# A minibinder against a YokE-like PH domain

The starting design is a helical minibinder of 66 residues, and it has no well-defined modelled position on its target, a YokE-like PH domain-containing protein from Acidihalobacter aeolianus.

Target sequence: MAKQSGDDRFLTRRELKHLPELLLDDEQVISFASGIMDGNSWLIALTDMRIIFINKKFLWGMEFTSINLNQINAITGRTGIVMGAIAIEDGASTRTIKNVLKRCVNPFVQSANQALFALRQPRGA

Starting binder: ELLEIAEIFAKFPEKFRSVMAKFVSAMEEAAEKSGKSKYAEKMKKYFSDGNYEELYKVFKDFLSEQ

Backbone model:
């Protein structure tokens, strides 16, 4: 019987196999989340540079988009009994990923806020 | 599945070290709770040493016993 960690519960091999091809040489993945956005299932990868949204439902190719961390105004999480949501606000819009496993919401949001804080160090400019 | 994910993380350690740390911590906890602390000790040691090939083998062995 296999046991799962919260970080890999909604990952699939297809999305994860191709993710390294999208990353810059120095870019490191910090956290993952999965959920529903605009009626589609998405894998959300937090890196030290950006948040990458990967659409799970295309038959060939891979639809992805990203938001650089320096363009993010706020990242918030909400949790219900079993599931939650993560909202990511940039200057143009708010993207809300719903049906995220409850136990994945806070770790993702905390990691994202830590990455934002590290990027915005006042004296490290 | 889990093993295939761990294999991918081990192939690109510079890009996945942070998420691997969380994965290893969860697997150590699972091994401790299962009374198999020897696996937890190996997982911790191999990850700390950067020996991702041996870490993957320890994951494989532990999961096959579950």
């Amino acid at each position: 019987m296999a046991k799962q960690s919260g970080d890999d519960r909604f990952l699939t091999r297809r999305e994860l196999k191709h993710l390294p091809e999208l990353l810059l040489d120095d870019e490191q993945v910090i956290s993952f989340a999965s959920g529903i956005m605009d009626g589609n299932s998405w894998l959300i990868a937090l890196t030290d540079m950006r948040i990458i949204f990967i659409n799970k439902k295309f038959l060939w190719g891979m639809e992805f988009t990203s938001i650089n961390l320096n363009q993010i105004n706020a990242i918030t999480g909400r949790t219900g009994i079993v599931m939650g949501a993560i909202a990511i606000e940039d200057g143009a819009s708010t993207r809300t990923i719903k049906n995220v496993l409850k136990r994945c919401v806070n770790p993702f949001v905390q990691s994202a806020n830590q990455a934002l804080f590290a990027l915005r160090q006042p004296r490290g400019a | 599945e889990l093993l295939e994910i761990a294999e991918i993380f081990a192939k690109f350690p510079e890009k996945f070290r942070s998420v691997m740390a969380k994965f290893v911590s969860a697997m150590e906890e699972a091994a401790e709770k299962s009374g198999k602390s020897k696996y937890a000790e190996k997982m911790k040691k191999y990850f700390s040493d950067g020996n991702y090939e041996e870490l993957y083998k320890v994951f494989k062995d532990f999961l096959s016993e579950q």

Nothing here is measured in the lab: the structures are computed, and each effect is judged from a model's prediction of the interface. Each trial changes the best design so far, called the reference, and is compared with it. Substitutions are always in the binder.

## Helix 2 and the binder's N-terminus

Trial 1 combines S18P and A26D, both in helix 2. With the starting pose uncertain, neither old residue has contacts we can assign. Swap in this pair and the binder ends up stronger, by prediction, so it becomes the reference. P18 lies against the target's Q28 and V29, while D26 finds no lasting partner. Proline offers a small nonpolar surface and restricts the backbone, which may help seat this part of the helix, but the two substitutions arrive together and neither can take the credit.

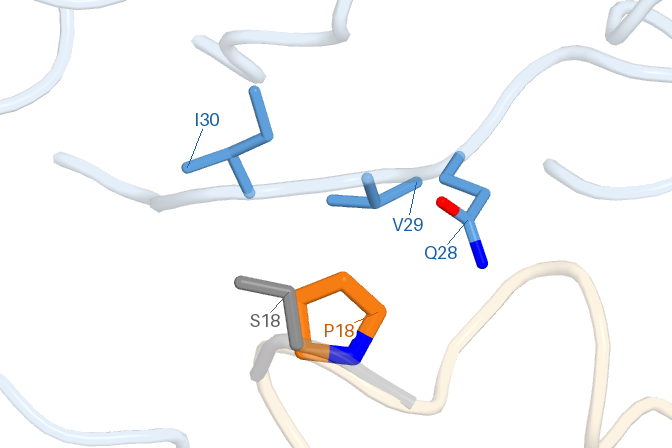
S18P beside target residues Q28, V29 and I30, with the old side chain in gray, the new one in orange and the target's residues in blue. Here and below, any dashes link polar atoms that lie close in one sampled model; only those that persist from model to model count as bonds in the text.

Trial 2 makes E1S at the binder's N-terminus, where the glutamate has no stable contact with the target. Predicted binding by the E1S variant surpasses that of the reference, and the serine is carried forward. It makes no stable contact either, so the interface does not explain the gain. Serine often caps the start of a helix, which is one possible contribution.

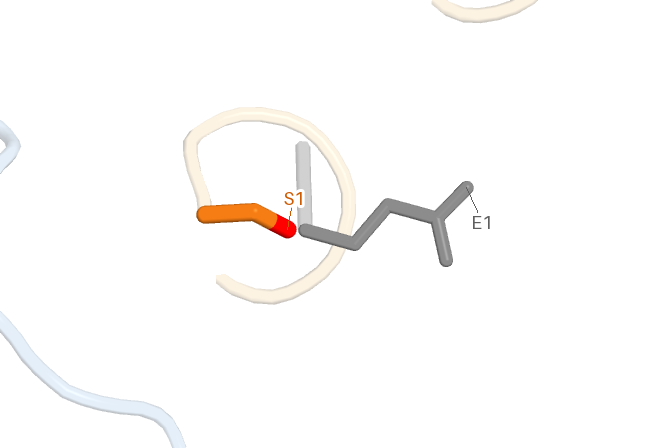
E1S, with no target residue close enough to be drawn.

Trial 3 pairs P18A with E29G. The proline rests on the target's Q28, V29 and I30, whereas binder E29, farther along helix 2, has no regular partner. The variant's predicted affinity probably stays level with the reference, and neither change is kept. A18 reaches only target Q28, and G29 stays out of contact. In this pairing, at least, the proline's wider footprint appears dispensable.

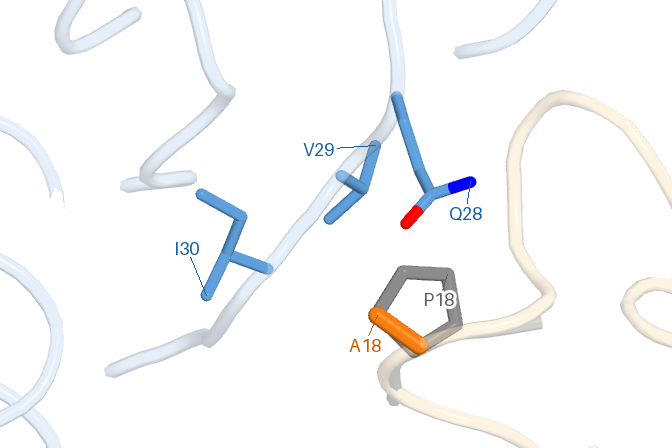
P18A, with target residues Q28, V29 and I30.

## The entry to helix 2 and positions farther along it

Trial 4 brings together K15G and E29I. Binder K15, early in helix 2, lies across the target's P20 and L23, hydrogen-bonds to the backbone of that proline, and forms a main-chain hydrogen bond with target V29. Binder E29 holds no contact. Swap these in and the modelled binder ends up far weaker, so both are dropped. The model can no longer place it reliably. Glycine removes the lysine's nonpolar stem and charged tip and loosens the helix, making K15G the likelier cause, though the trial does not isolate it.

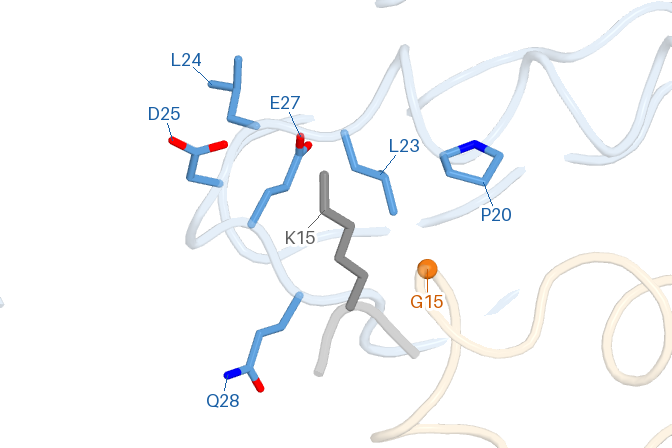
K15G, with target residues including P20, L23 and Q28.

Trial 5 is E14M, in the loop leading into helix 2, where the glutamate's backbone hydrogen-bonds to the target's Q28. Computed binding by the E14M variant resembles that of the reference, which stays in place. Methionine keeps the same bond, as we might expect of a contact that uses the binder's main chain.

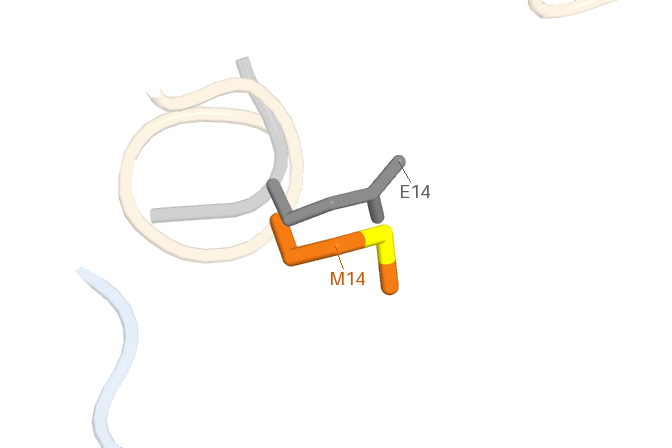
E14M, with no target residue near enough to be shown.

Trial 6 makes A30V in helix 2, replacing an alanine with no persistent target contact. The variant's predicted affinity probably matches that of the reference, and alanine stays. Valine gains no partner, so its added bulk seems to have little to act on.

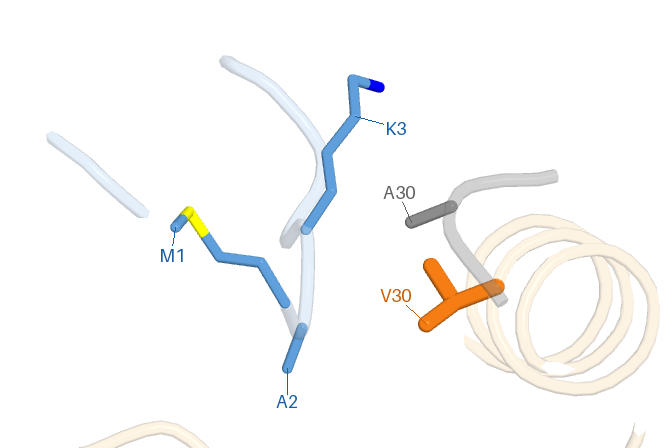
A30V, with target residues M1, A2 and K3.

Trial 7 tests E29M alone, again replacing the uninvolved glutamate of helix 2. Swap it in and the binder is predicted to bind just like the reference, so it is not adopted. Methionine also stays clear of the target, suggesting that the charge at this position matters little.

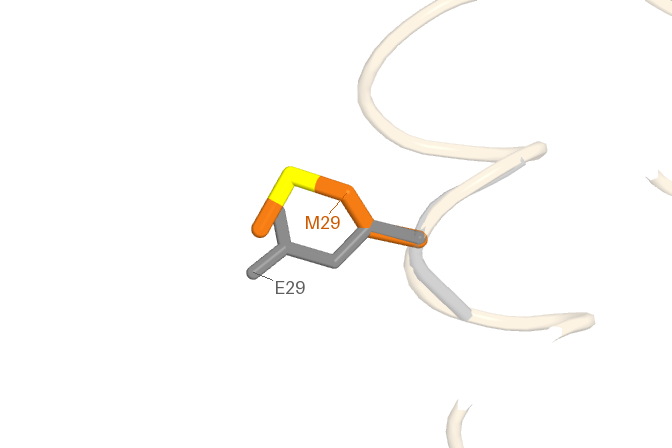
E29M, with the old binder laid onto the new pose and no target residue close enough to be drawn.

Trial 8 returns to the loop glutamate and its backbone bond to target Q28, this time with E14Q. Modelled binding by this variant is similar to that of the reference, and glutamate remains. The bond survives once more. Acidic, nonpolar and neutral polar side chains all serve here, so the placement of the backbone is probably what counts.

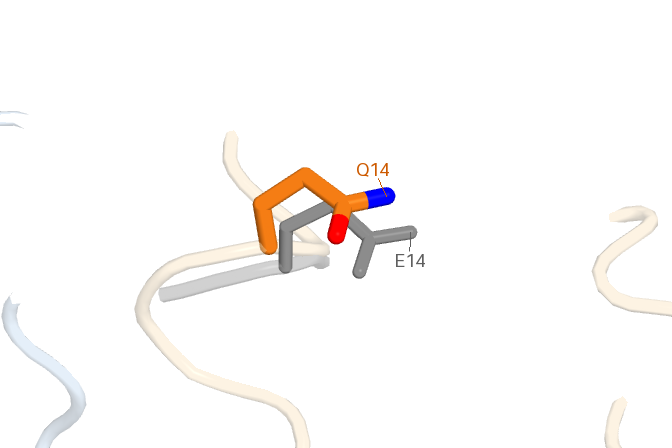
E14Q, with no target residue within drawing range.

## The binder residues around target P20

Trial 9 combines F16L and M27I in helix 2. Binder F16 sits against a nonpolar patch formed by the target's L19, P20 and V29, and binder M27 touches target Q4. The variant's predicted affinity probably sinks below the reference, and both substitutions are discarded. The pose becomes uncertain. Leucine is hydrophobic but lacks the broad, flat face of phenylalanine and may cover the patch less well. M27I could also contribute.

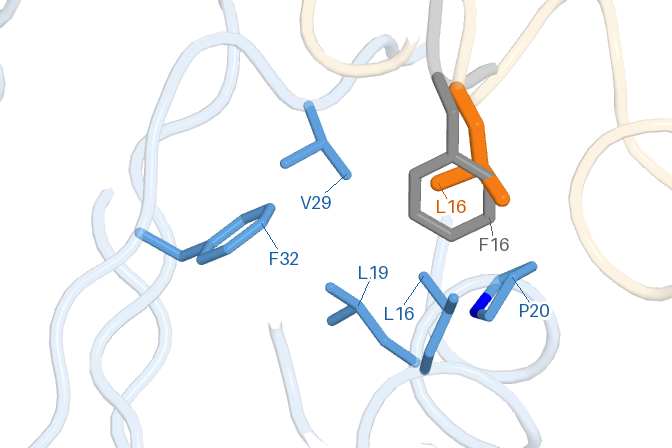
F16L, with target residues L16, L19, P20, V29 and F32.

Trial 10 changes the same phenylalanine alone, with F16M, replacing the ring that lies on target L19, P20 and V29. Swap in methionine and the binder ends up much weaker in the prediction, so F16 stays. Again no dependable pose emerges, and this time a single substitution is responsible. Hydrophobicity alone seems insufficient: a rigid aromatic ring stacks well against proline, and a flexible chain probably cannot fill the same space as snugly.

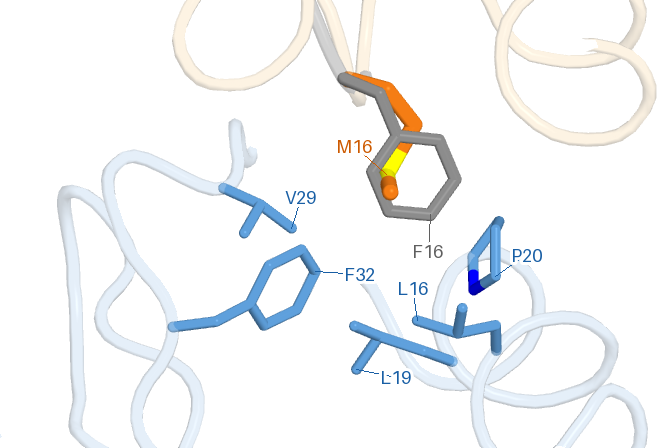
F16M, with target residues L16, L19, P20, V29 and F32.

Trial 11 is K15L, at the lysine that spans target P20 and L23 and hydrogen-bonds to the backbone of P20 and V29. Predicted binding by the K15L variant trails that of the reference by a wide margin, and it is rejected. The binder loses its defined placement. Leucine supplies nonpolar surface and suits a helix, but its side chain cannot donate a hydrogen bond. Taken with the glycine variant, this suggests that the lysine's long reach and charged tip matter.

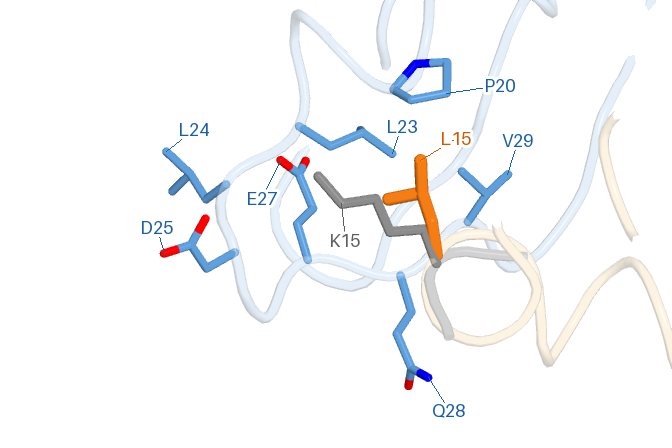
K15L, with the variant laid onto the earlier design's pose and target residues including P20, L23 and V29.

Trial 12 pairs K15R with E29N, replacing that same lysine over target P20 and L23 along with the contact-free glutamate. The variant's computed affinity probably stays level with the reference, which is retained. The pose shifts, however. R15 keeps the contact with target L23 and the main-chain bond to target V29, but now hydrogen-bonds to the backbone of target L24 and E27. Binder N29 has no steady partner. A long, positively charged donor appears to suit this loop, where backbone carbonyls offer more than one place to attach.

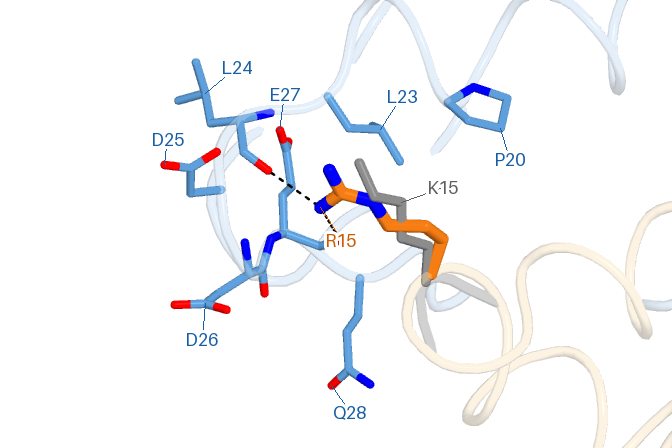
K15R, with target residues including P20, L23, L24 and E27.

## Helices 1 and 2 along the target surface

Trial 13 makes M20F in helix 2, where the methionine has no sustained target contact. Swap it in and the binder ends up far stronger by prediction, becoming the new reference. Binder F20 does not settle against the target either. Nearby, binder K15 gains contact with target D25, and binder F16 loses target L19 and now lies on target L16, P20 and V29. These small changes do not explain so large a gain. The ring may improve packing within the binder and steady the residues that do bind.

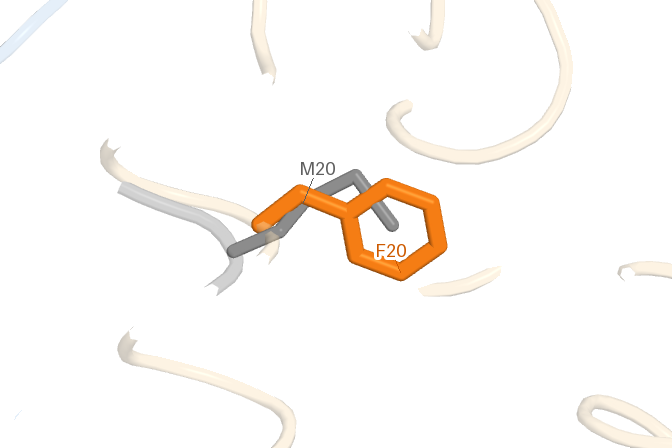
M20F, with no target residue close enough to be shown.

Trial 14 combines F16I and E29A. The phenylalanine covers target L16, P20 and V29, and the glutamate remains unengaged. Modelled binding by this variant falls far behind that of the reference, so neither substitution is kept. No reliable pose remains. Since other changes at binder position 29 are tolerated, F16I is the probable cause. Like leucine and methionine, isoleucine lacks the ring, and its branching near the backbone also suits a helix less well.

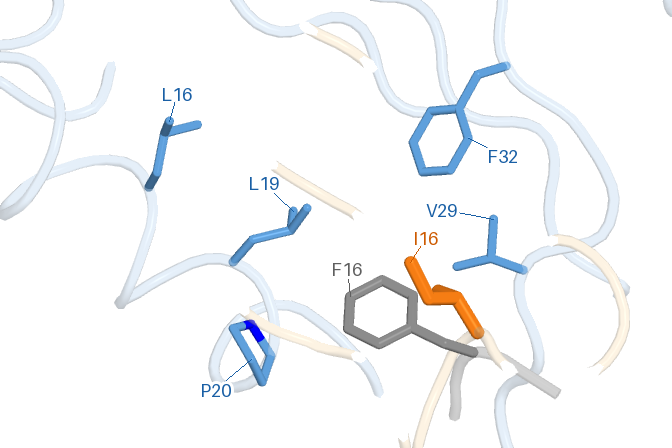
F16I, with target residues L16, L19, P20, V29 and F32.

Trial 15 pairs F9Y in helix 1 with D26N in helix 2. Binder F9 leans on target L16, and binder D26 has no firm contact. The variant's predicted affinity probably rises above the reference, and both substitutions are carried forward. Y9 keeps the contact with target L16, while N26 just brushes target K3, Q4 and S5. Elsewhere, binder I5 gains contact with target D8, binder K22 hydrogen-bonds to the backbone of target I30, and binder K15 lets go of target D25. The helices may be seating a little better, but we cannot say which substitution is responsible.

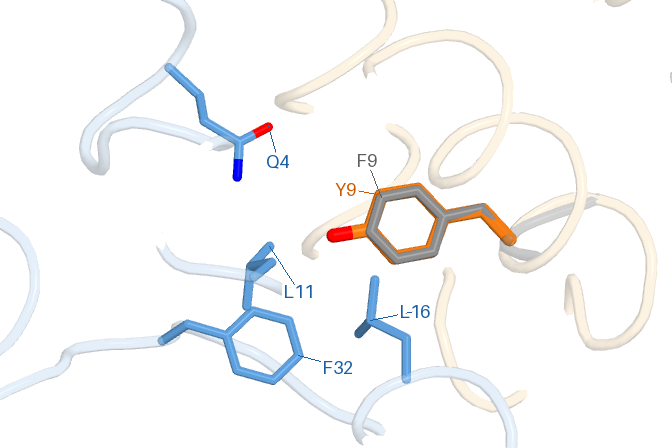
F9Y, with target residues Q4, L11, L16 and F32.

Trial 16 combines E14N and K15V. The glutamate's backbone bonds to target Q28, and the lysine contacts target P20 and L23, with hydrogen bonds to the backbone of P20 and V29. Swap in the pair and the predicted binder ends up weaker, leaving the reference unchanged. N14 keeps the bond to target Q28, and binder L2 picks up target Q4. V15 preserves the packing and the main-chain bond to target V29 but loses the hydrogen bond to target P20. Because position 14 tolerates other substitutions, that missing donor is the likely cost, as with glycine and leucine. The contacts do not explain why this variant keeps its pose when those do not.

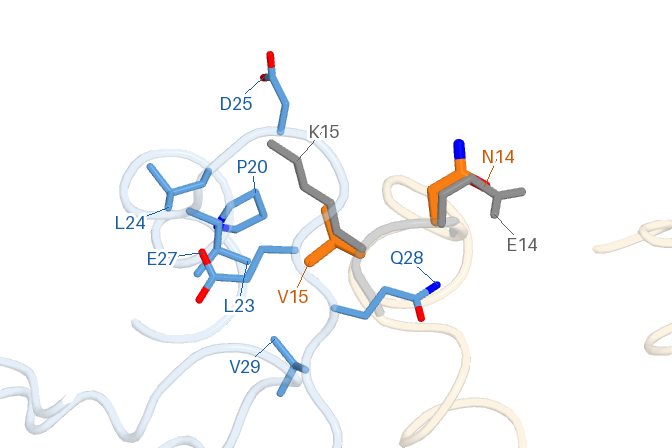
K15V and E14N, with target residues including P20, L23, Q28 and V29.

## The complete interface

The best design is the one from trial 15, which differs from the start by E1S, F9Y, S18P, M20F and A26N, the last by way of aspartate. It is predicted to bind far better than the starting design, with a confidently modelled interface.

Final binder: SLLEIAEIYAKFPEKFRPVFAKFVSNMEEAAEKSGKSKYAEKMKKYFSDGNYEELYKVFKDFLSEQ

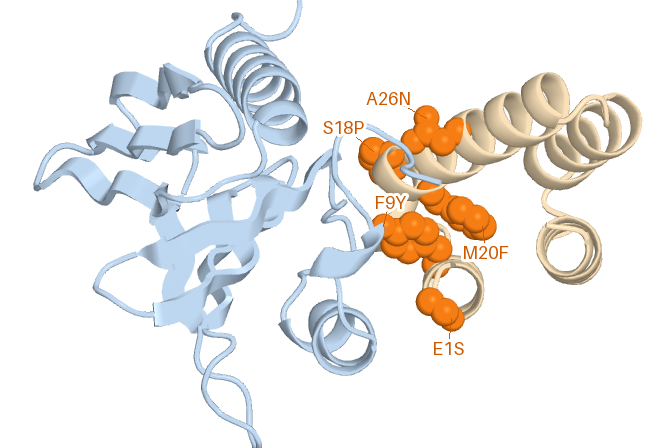
The whole final complex, with the target in pale blue, the binder in pale orange and the side chains that differ from the start as orange spheres.

The predictions favor a binder anchored at positions 15 and 16. At 16 they favor phenylalanine, covering the target's L16, P20 and V29. At 15 they favor a long, positively charged side chain, lysine or arginine, that lies on target L23 and hydrogen-bonds to the nearby target backbone.

Around these anchors, the modelled binder follows the target's Q28 to F32, where a loop runs into a strand. Binder E14, K15, V19 and K22 hydrogen-bond to this stretch, largely through backbone atoms, while P18 and V19 add compact nonpolar surface. Binder I5, I8 and Y9 cover target L16 and its surroundings, F12 meets target P20, and F23 meets target D8. Many of these supporting positions are never varied, so their preferences remain open.

Away from direct contact, the predictions favor phenylalanine at binder position 20 and serine at position 1, and show little preference among the side chains tried at 14, 29 and 30. They argue against glycine or a nonpolar side chain at 15, and against trading the ring at 16 for an aliphatic chain.